# Mutational analysis of a minibinder against a VRR-NUC domain-containing protein

The starting design was a 64-residue minibinder with three helices, modelled against a bacterial VRR-NUC domain-containing protein.

Target sequence: MAEATPCTCPEINDQDWHNMDQNWTGKFFYFEDIPHVFNVPVGYDKKLQQMKADIQRKGYQPVNPDMVLYLPGTFQGRVMMEIKDPEQLDANVEQFDNARMLSRVFRGARKRLGDAISELKAFTQDRAHIDPVRIYFWQVTCPKCEKQRGGNKTVLFGRV

Starting binder sequence: GDDDDEFDEDEFLEMMREKAKHFSPEQQKKYKKNLDLFMNNPKIRKLIEENWYIYWMYFKIILQ

The predicted pose of the binder on its target:
Amino acid sequence: MAEATPCTCPEINDQDWHNMDQNWTGKFFYFEDIPHVFNVPVGYDKKLQQMKADIQRKGYQPVNPDMVLYLPGTFQGRVMMEIKDPEQLDANVEQFDNARMLSRVFRGARKRLGDAISELKAFTQDRAHIDPVRIYFWQVTCPKCEKQRGGNKTVLFGRV
Amino acid sequence: GDDDDEFDEDEFLEMMREKAKHFSPEQQKKYKKNLDLFMNNPKIRKLIEENWYIYWMYFKIILQ
Repeated sequence: MAEATPCTCPEINDQDWHNMDQNWTGKFFYFEDIPHVFNVPVGYDKKLQQMKADIQRKGYQPVNPDMVLYLPGTFQGRVMMEIKDPEQLDANVEQFDNARMLSRVFRGARKRLGDAISELKAFTQDRAHIDPVRIYFWQVTCPKCEKQRGGNKTVLFGRV
Repeated sequence: GDDDDEFDEDEFLEMMREKAKHFSPEQQKKYKKNLDLFMNNPKIRKLIEENWYIYWMYFKIILQ
């Protein structure tokens, strides 16, 4: 009988990300655009694997291979991973400009993610006096591991 | 409540219709294409039902 595959989702220290205020200006991210239907990504897992394979194939170096950012959209979104000092820029490399990132850790059911977004918005208004112009999601706990890990953990990044 | 935990198609479609009021004509075309996919593609329907929390982000950030 095959043994159950253990969870490979990363373990993070919440204190590194909860109520944090960071400057990401100048950071490089490799990305793949993902088509969406009614805000729901289509083919997310395939695009994620394509992104990782392309990073390796092109010789880019991930800064933290455990951190994958997802930027949802109405008809198109983006999955992203930070890369270190790329020697050559192509169309799939974005460099952040004027990127102040306020972040919070959310623990709870995925259906309550709307509450997490409201709390992030309140944090950005309290700390930076503005709403975020974009919200990125780092799903630390994948759905497959949610039961094994005793819940979902997501880091939300509000770009102000 | 028990009903609050279920995907509500009528509520979902009403939220999308409200959001669509602010779409450009080009976006309206994409919206209608997406509506057809939702109504006629079981894989797309299942994906939306499993990920309905995503539209809360649009409701709370973009519509305000």

Binder residues Phe12 and Met16 of helix 1 and Tyr31, Asn34, Leu35 and Phe38 of helix 2 gathered around the target's own Phe38, a loop residue. Binder Phe23, Gln27 and Lys30 met target Phe75 on another loop. Helix 3 lay along target Val37, Val40 and Val42 and reached Pro72 and Ile117, while binder Asp5 formed a salt bridge with target Lys111.

Binding was never measured; all structures and outcomes are computational predictions. Each trial modified the best design so far, and only improvements were carried forward.

## 1. Asp5Trp/Asn34Met

Predicted affinity fell with Asp5Trp/Asn34Met. The pair removed the loop charge that had paired with target Lys111 and the helix 2 amide that had rested against target Val37, Phe38 and Phe75. The new complex could not be modelled reliably, and neither mutation's share of the loss could be isolated.

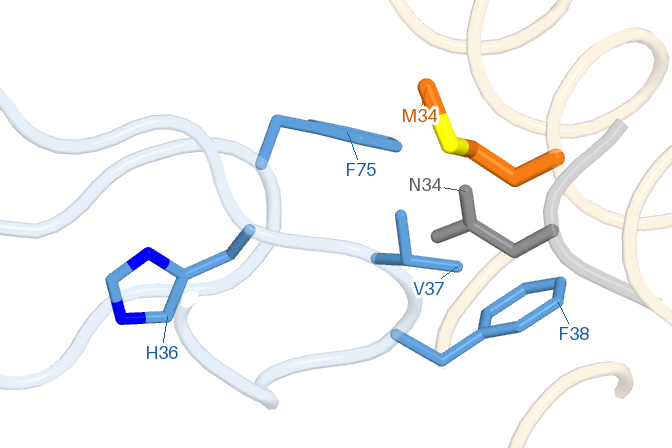
Asn34Met is shown with the old side chain in gray, the new one in orange, and target His36, Val37, Phe38 and Phe75 in blue. Only one of the repeated predictions is pictured each time, with dashes for its possible hydrogen bonds; the text goes by what most predictions agree on, which may be fewer bonds.

## 2. Asn34Val

Asn34Val caused a steep fall in predicted affinity. The binder had no dependable placement, so its new contacts were unknown. Valine lacks asparagine's hydrogen-bonding amide and branches close to the backbone, either of which may have been unsuitable beside target Val37 and Phe38.

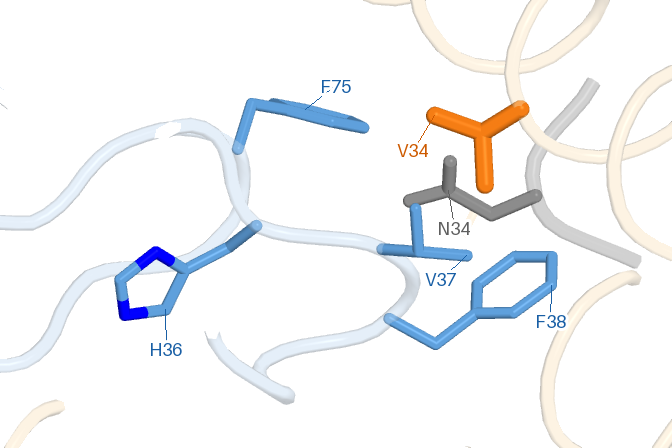
Asn34Val is shown beside target His36, Val37, Phe38 and Phe75.

## 3. Tyr58Gln

Tyr58Gln left predicted affinity about the same. Glutamine preserved this helix 3 position's contact with target Pro72, although binder Leu35 and Ile48 lost touch with target Phe38. The aromatic ring appeared dispensable at this stage.

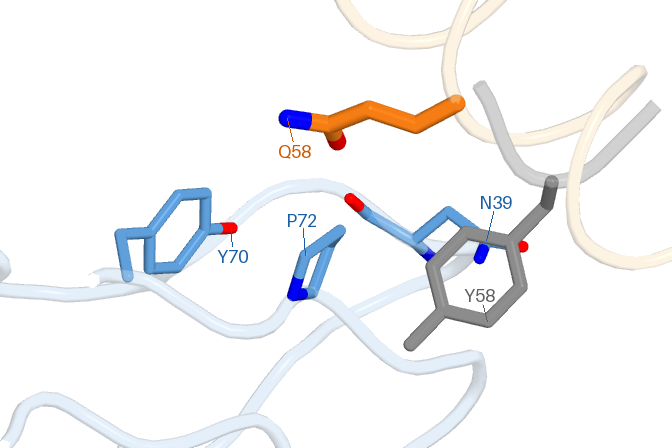
Tyr58Gln is shown near target Asn39, Tyr70 and Pro72, with the old binder overlaid on the new pose.

## 4. Asn34His

With Asn34His, predicted affinity fell, and no trustworthy binding arrangement emerged. Histidine is polar, yet it lost ground as valine had, suggesting that the space beside target Val37 and Phe38 favored the particular size and geometry of asparagine.

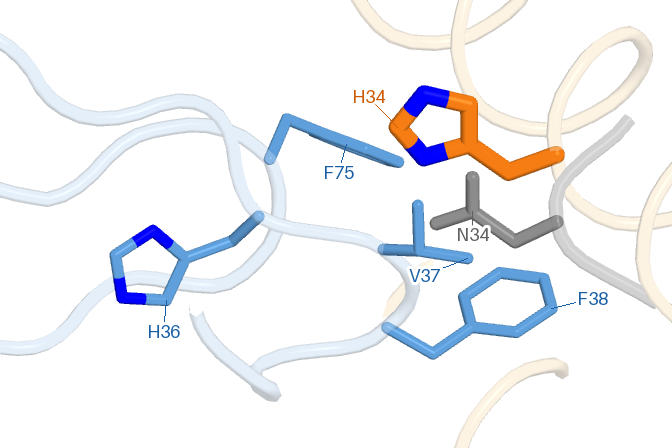
Asn34His is shown with target His36, Val37, Phe38 and Phe75.

## 5. Tyr31Ile

Tyr31Ile lowered predicted affinity. The helix 2 tyrosine had leaned against target Phe38, whereas the mutant's position on the target was uncertain. A branched aliphatic side chain may have been a poor substitute for a broad ring against phenylalanine.

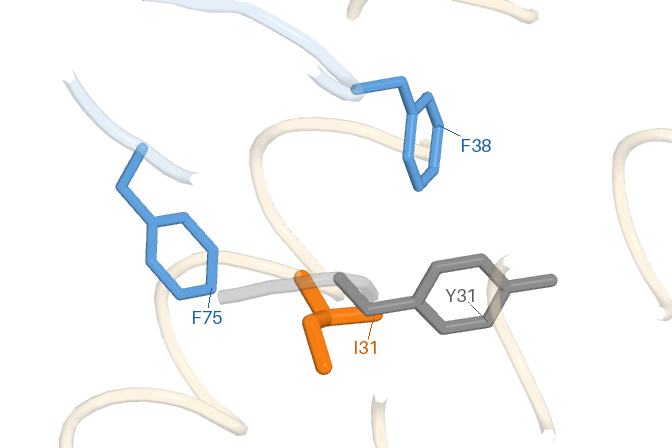
Tyr31Ile is shown beside target Phe38 and Phe75.

## 6. Gln64Trp

Predicted affinity was essentially unchanged by Gln64Trp. Neither residue made a lasting target contact from the binder's C-terminus, so the added hydrophobic surface apparently found no partner.

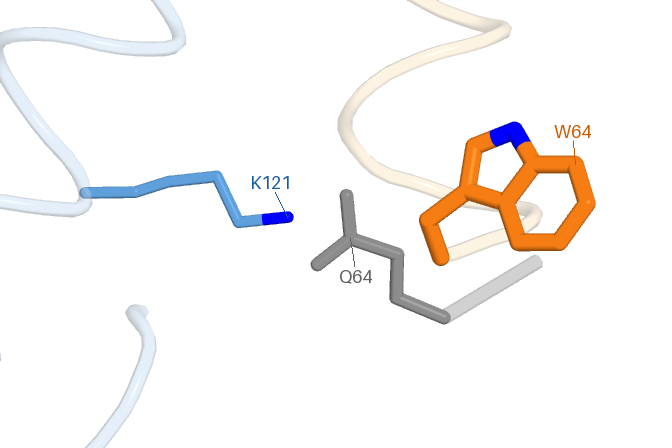
Gln64Trp is shown with target Lys121.

## 7. Tyr53Asp

After Tyr53Asp, predicted affinity held roughly level. Both side chains only grazed target Lys111 from helix 3, and the new negative charge formed no salt bridge. Binder Leu35, Phe38 and Ile48 lost contact with target Phe38 at no evident cost. The starting sequence remained the best design so far.

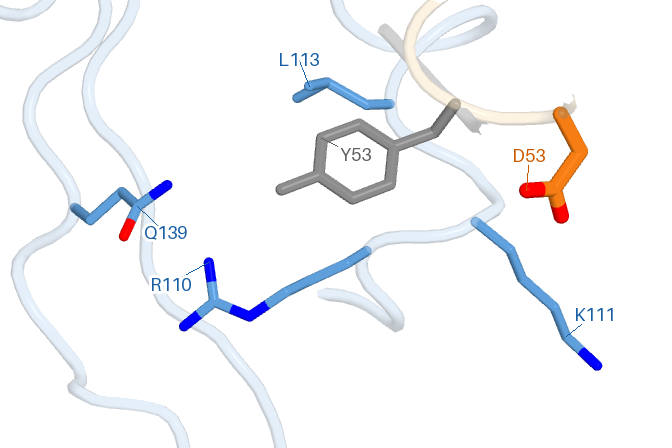
Tyr53Asp is shown near target Arg110, Lys111, Leu113 and Gln139.

## 8. Ile48Val/Tyr55Ala

Predicted affinity rose with Ile48Val/Tyr55Ala, and both mutations were carried forward. Val48 kept contact with target Val40 but gave up Val37 and Phe38, while Ala55 settled against target Asn39, which the tyrosine had only brushed. Elsewhere, binder Leu13 reached target Phe38 and binder Met57 reached target Leu113. Smaller side chains may have let helix 3 seat more closely, although neither mutation could be credited alone.

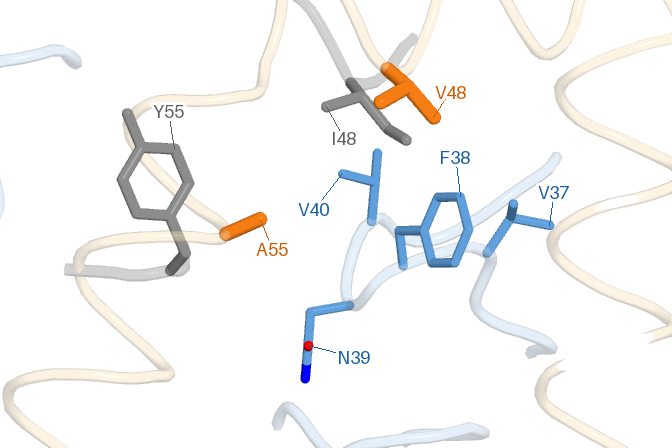
Ile48Val/Tyr55Ala is shown along target Val37, Phe38, Asn39 and Val40.

## 9. Tyr31Val

Tyr31Val brought predicted affinity down. Valine touched target Phe75 instead of Phe38, and binder Leu13 also lost its contact with target Phe38. Together with the isoleucine result, this suggested that position 31 needed the reach or flat face of its ring.

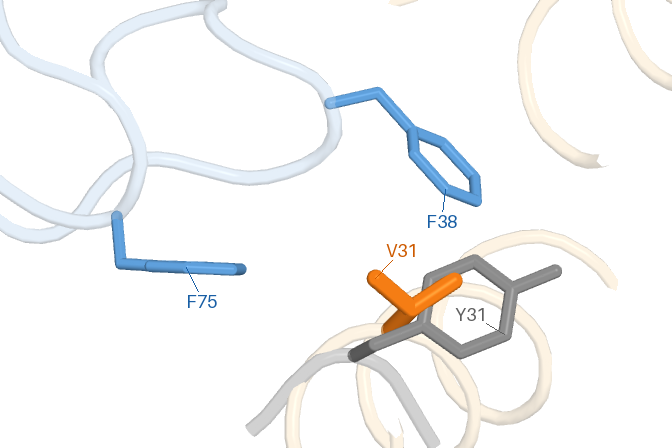
Tyr31Val is shown with target Phe38 and Phe75.

## 10. Leu13Val

A fall in predicted affinity followed Leu13Val. Leucine had extended from helix 1 to target Phe38, but valine made no persistent target contact, probably because it was too short to span the gap.

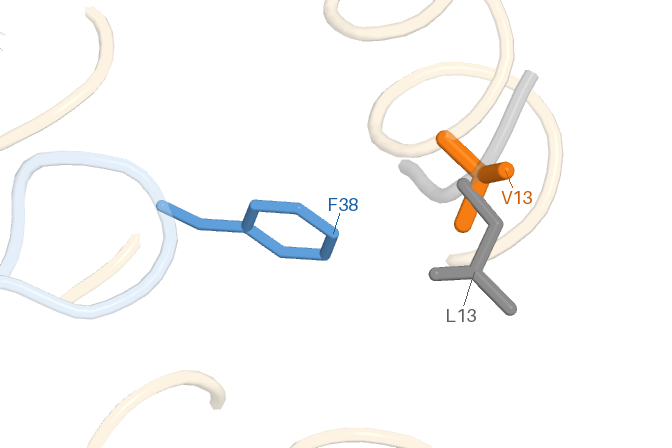
Leu13Val is shown with target Phe38.

## 11. Met57Ile

Met57Ile made little difference to predicted affinity and was not retained. This helix 3 position stayed against target Leu113 and exchanged Gly114 for Ile117, while binder Asn34 gained contact with target Phe75. The nonpolar face of the target helix seemed to accept either hydrophobic shape.

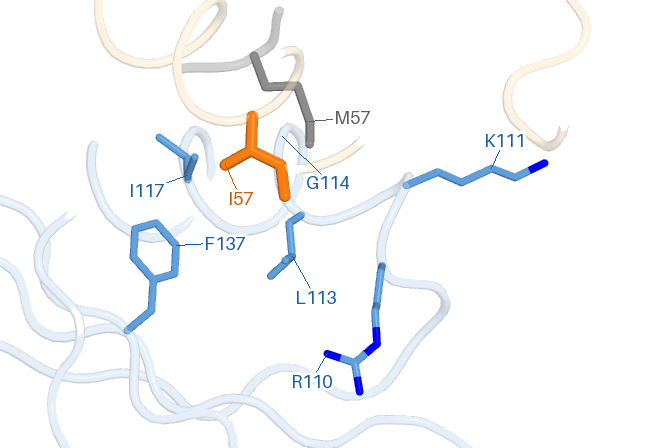
Met57Ile is shown near target Leu113, Gly114, Ile117 and Phe137.

## 12. Met16Gln

With Met16Gln, predicted affinity rose sharply, making this the best design so far. Glutamine preserved methionine's packing against target Phe38 and added a hydrogen bond to target Asn39. Binder Asp5 also gained a backbone hydrogen bond with target Lys111. Glutamine probably suited the site because its methylene groups could cover the ring while its amide engaged the polar neighbor.

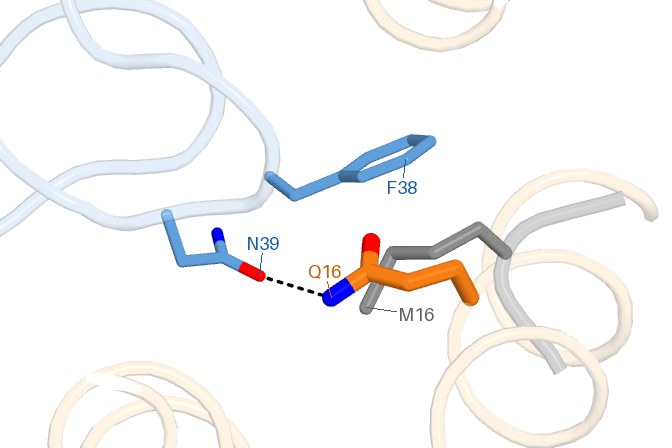
Met16Gln is shown beside target Phe38 and Asn39.

## 13. Tyr53Trp

Predicted affinity dropped with Tyr53Trp. By now the tyrosine lay against target Arg110 and Lys111; tryptophan kept Arg110 but traded Lys111 for Gln139 and Pro143. Binder Val48 gained contact with target Val37, but binder Asp5 lost its backbone hydrogen bond and binder Met57 parted from target Ile117. Since the smaller aspartate had been tolerated earlier, the bulky indole may have shifted the binder unfavorably.

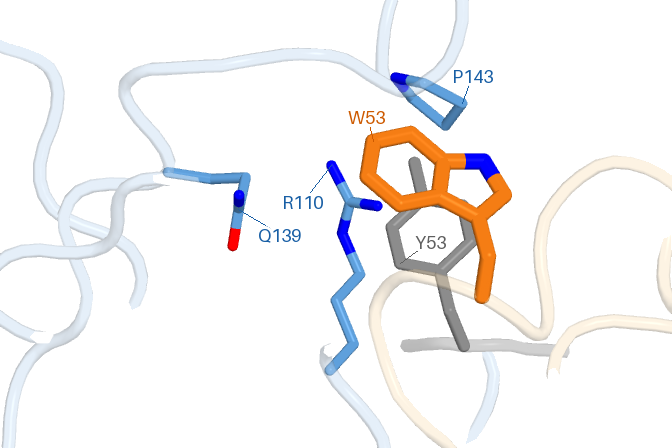
Tyr53Trp is shown with target Arg110, Gln139 and Pro143, with the old binder overlaid on the new pose.

## 14. Met57Asn/Ile61Val

The double mutation Met57Asn/Ile61Val reduced predicted affinity. Met57 had contacted target Pro72, Leu113, Ile117 and Phe137, whereas asparagine merely skimmed Gly114 and Ile117. Val61 kept target Ile117 but lost Ile135, Phe137 and a backbone hydrogen bond with Lys121, and binder Lys60 lost its hydrogen bond to target Ser118. Poorer coverage of this hydrophobic patch was the likely cause, though the two contributions could not be separated.

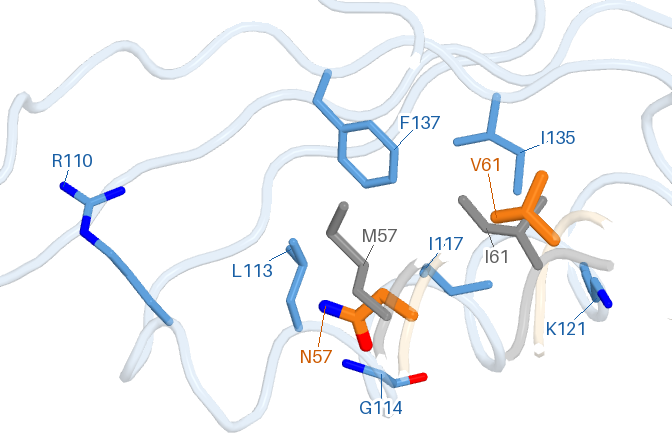
Met57Asn/Ile61Val is shown near target Leu113, Ile117, Lys121, Ile135 and Phe137.

## 15. Ile54Leu

Ile54Leu raised predicted affinity and was carried forward. Both isomers rested on target Pro41, so the contacts did not explain the gain. Leucine's greater preference for helices may have helped within helix 3.

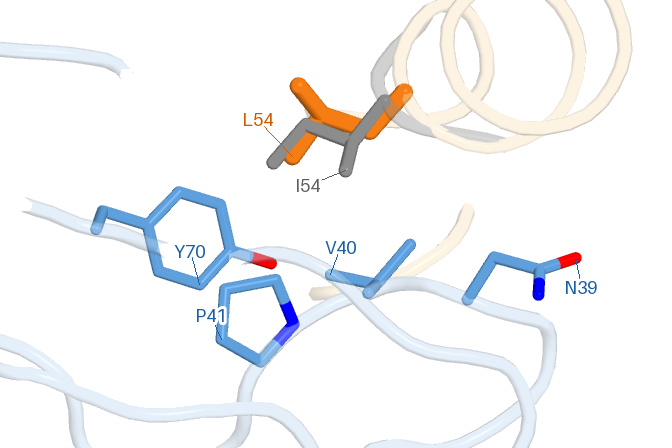
Ile54Leu is shown beside target Asn39, Val40, Pro41 and Tyr70.

## 16. Lys30Met

Predicted affinity scarcely moved with Lys30Met, and lysine was kept. Either side chain lay against target Phe75, suggesting that this helix 2 contact relied on a long nonpolar segment more than on charge.

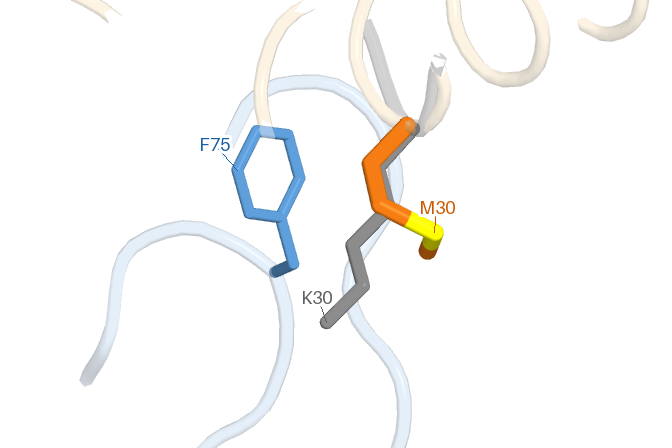
Lys30Met is shown with target Phe75.

## 17. Phe12Met

Phe12Met led to a fall in predicted affinity. Methionine still touched target Phe38, and binder Leu54 gained contact with target Val40. However, binder Asn34 lost a hydrogen bond to the backbone of target Phe38, and binder Ala55 separated from target Asn39. The rigid helix 1 ring may have helped align the target loop with these partners.

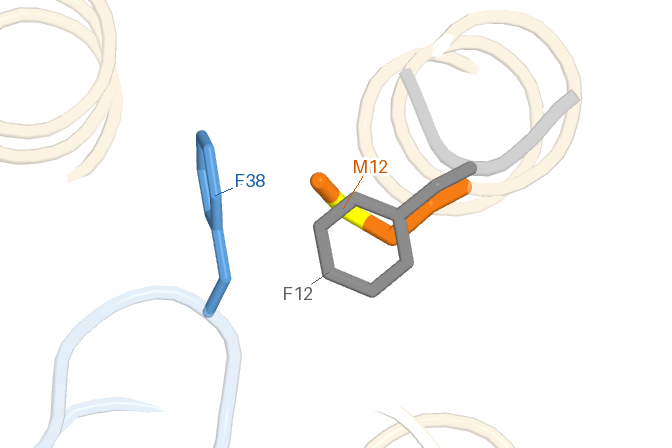
Phe12Met is shown beside target Phe38.

## 18. Leu35Tyr/Leu54Ile

With Leu35Tyr/Leu54Ile, predicted affinity fell. The two positions still met target Phe38 and Pro41, respectively, although binder Asp5 lost its packing against target Lys111. Leu54Ile reversed the favorable mutation of trial 15 and might alone have accounted for the fall, leaving the effect of Leu35Tyr unresolved.

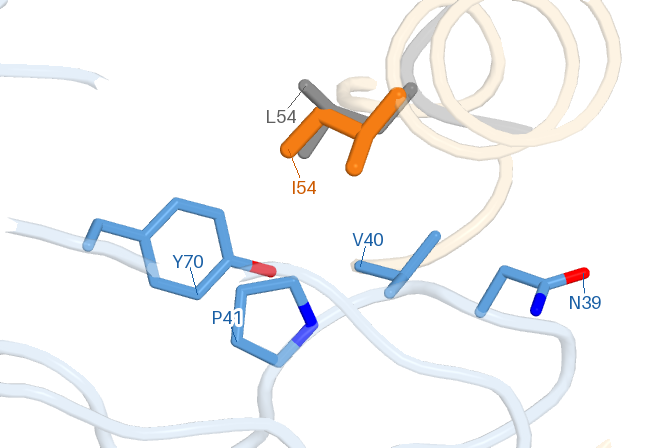
Leu54Ile is shown near target Asn39, Val40, Pro41 and Tyr70.

## The final design and the target's preferences

The best design overall came from trial 15 and carried Met16Gln/Ile48Val/Ile54Leu/Tyr55Ala. Its interface was modelled with confidence, and its predicted affinity stood far above that of the starting design.

Final binder sequence: GDDDDEFDEDEFLEMQREKAKHFSPEQQKKYKKNLDLFMNNPKIRKLVEENWYLAWMYFKIILQ

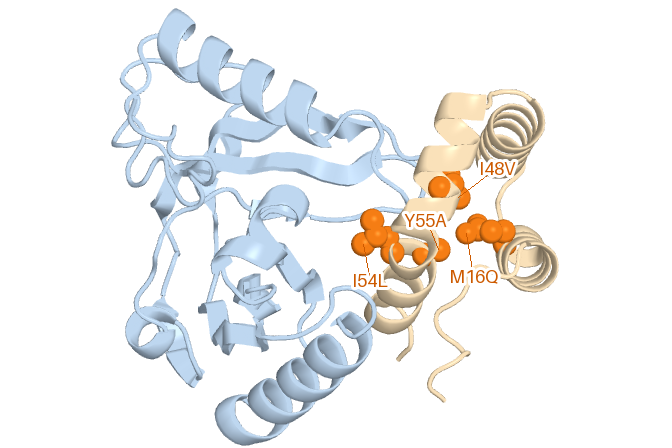
The final complex is shown with the target in pale blue, the binder in pale orange, and side chains that differ from the start as orange spheres.

The predictions favored a hydrophobic enclosure for target Phe38, including aromatic rings at binder positions 12 and 31 and leucine at 13. They also favored two well-placed binder amides, Gln16 bonding to target Asn39 and Asn34 to the backbone of target Phe38. Along binder helix 3, the preferred arrangement combined the small Val48 and Ala55 with Leu54 against target Pro41, while sizeable hydrophobic residues at 57 and 61 covered target Leu113, Ile117, Ile135 and Phe137.

Binder positions 30, 58 and 64 tolerated the substitutions tried without benefiting from them. The predictions argued against replacing binder Asn34, removing the rings at 12 or 31, shortening Leu13, enlarging 53 to tryptophan, or trimming hydrophobic surface from 57 and 61 together.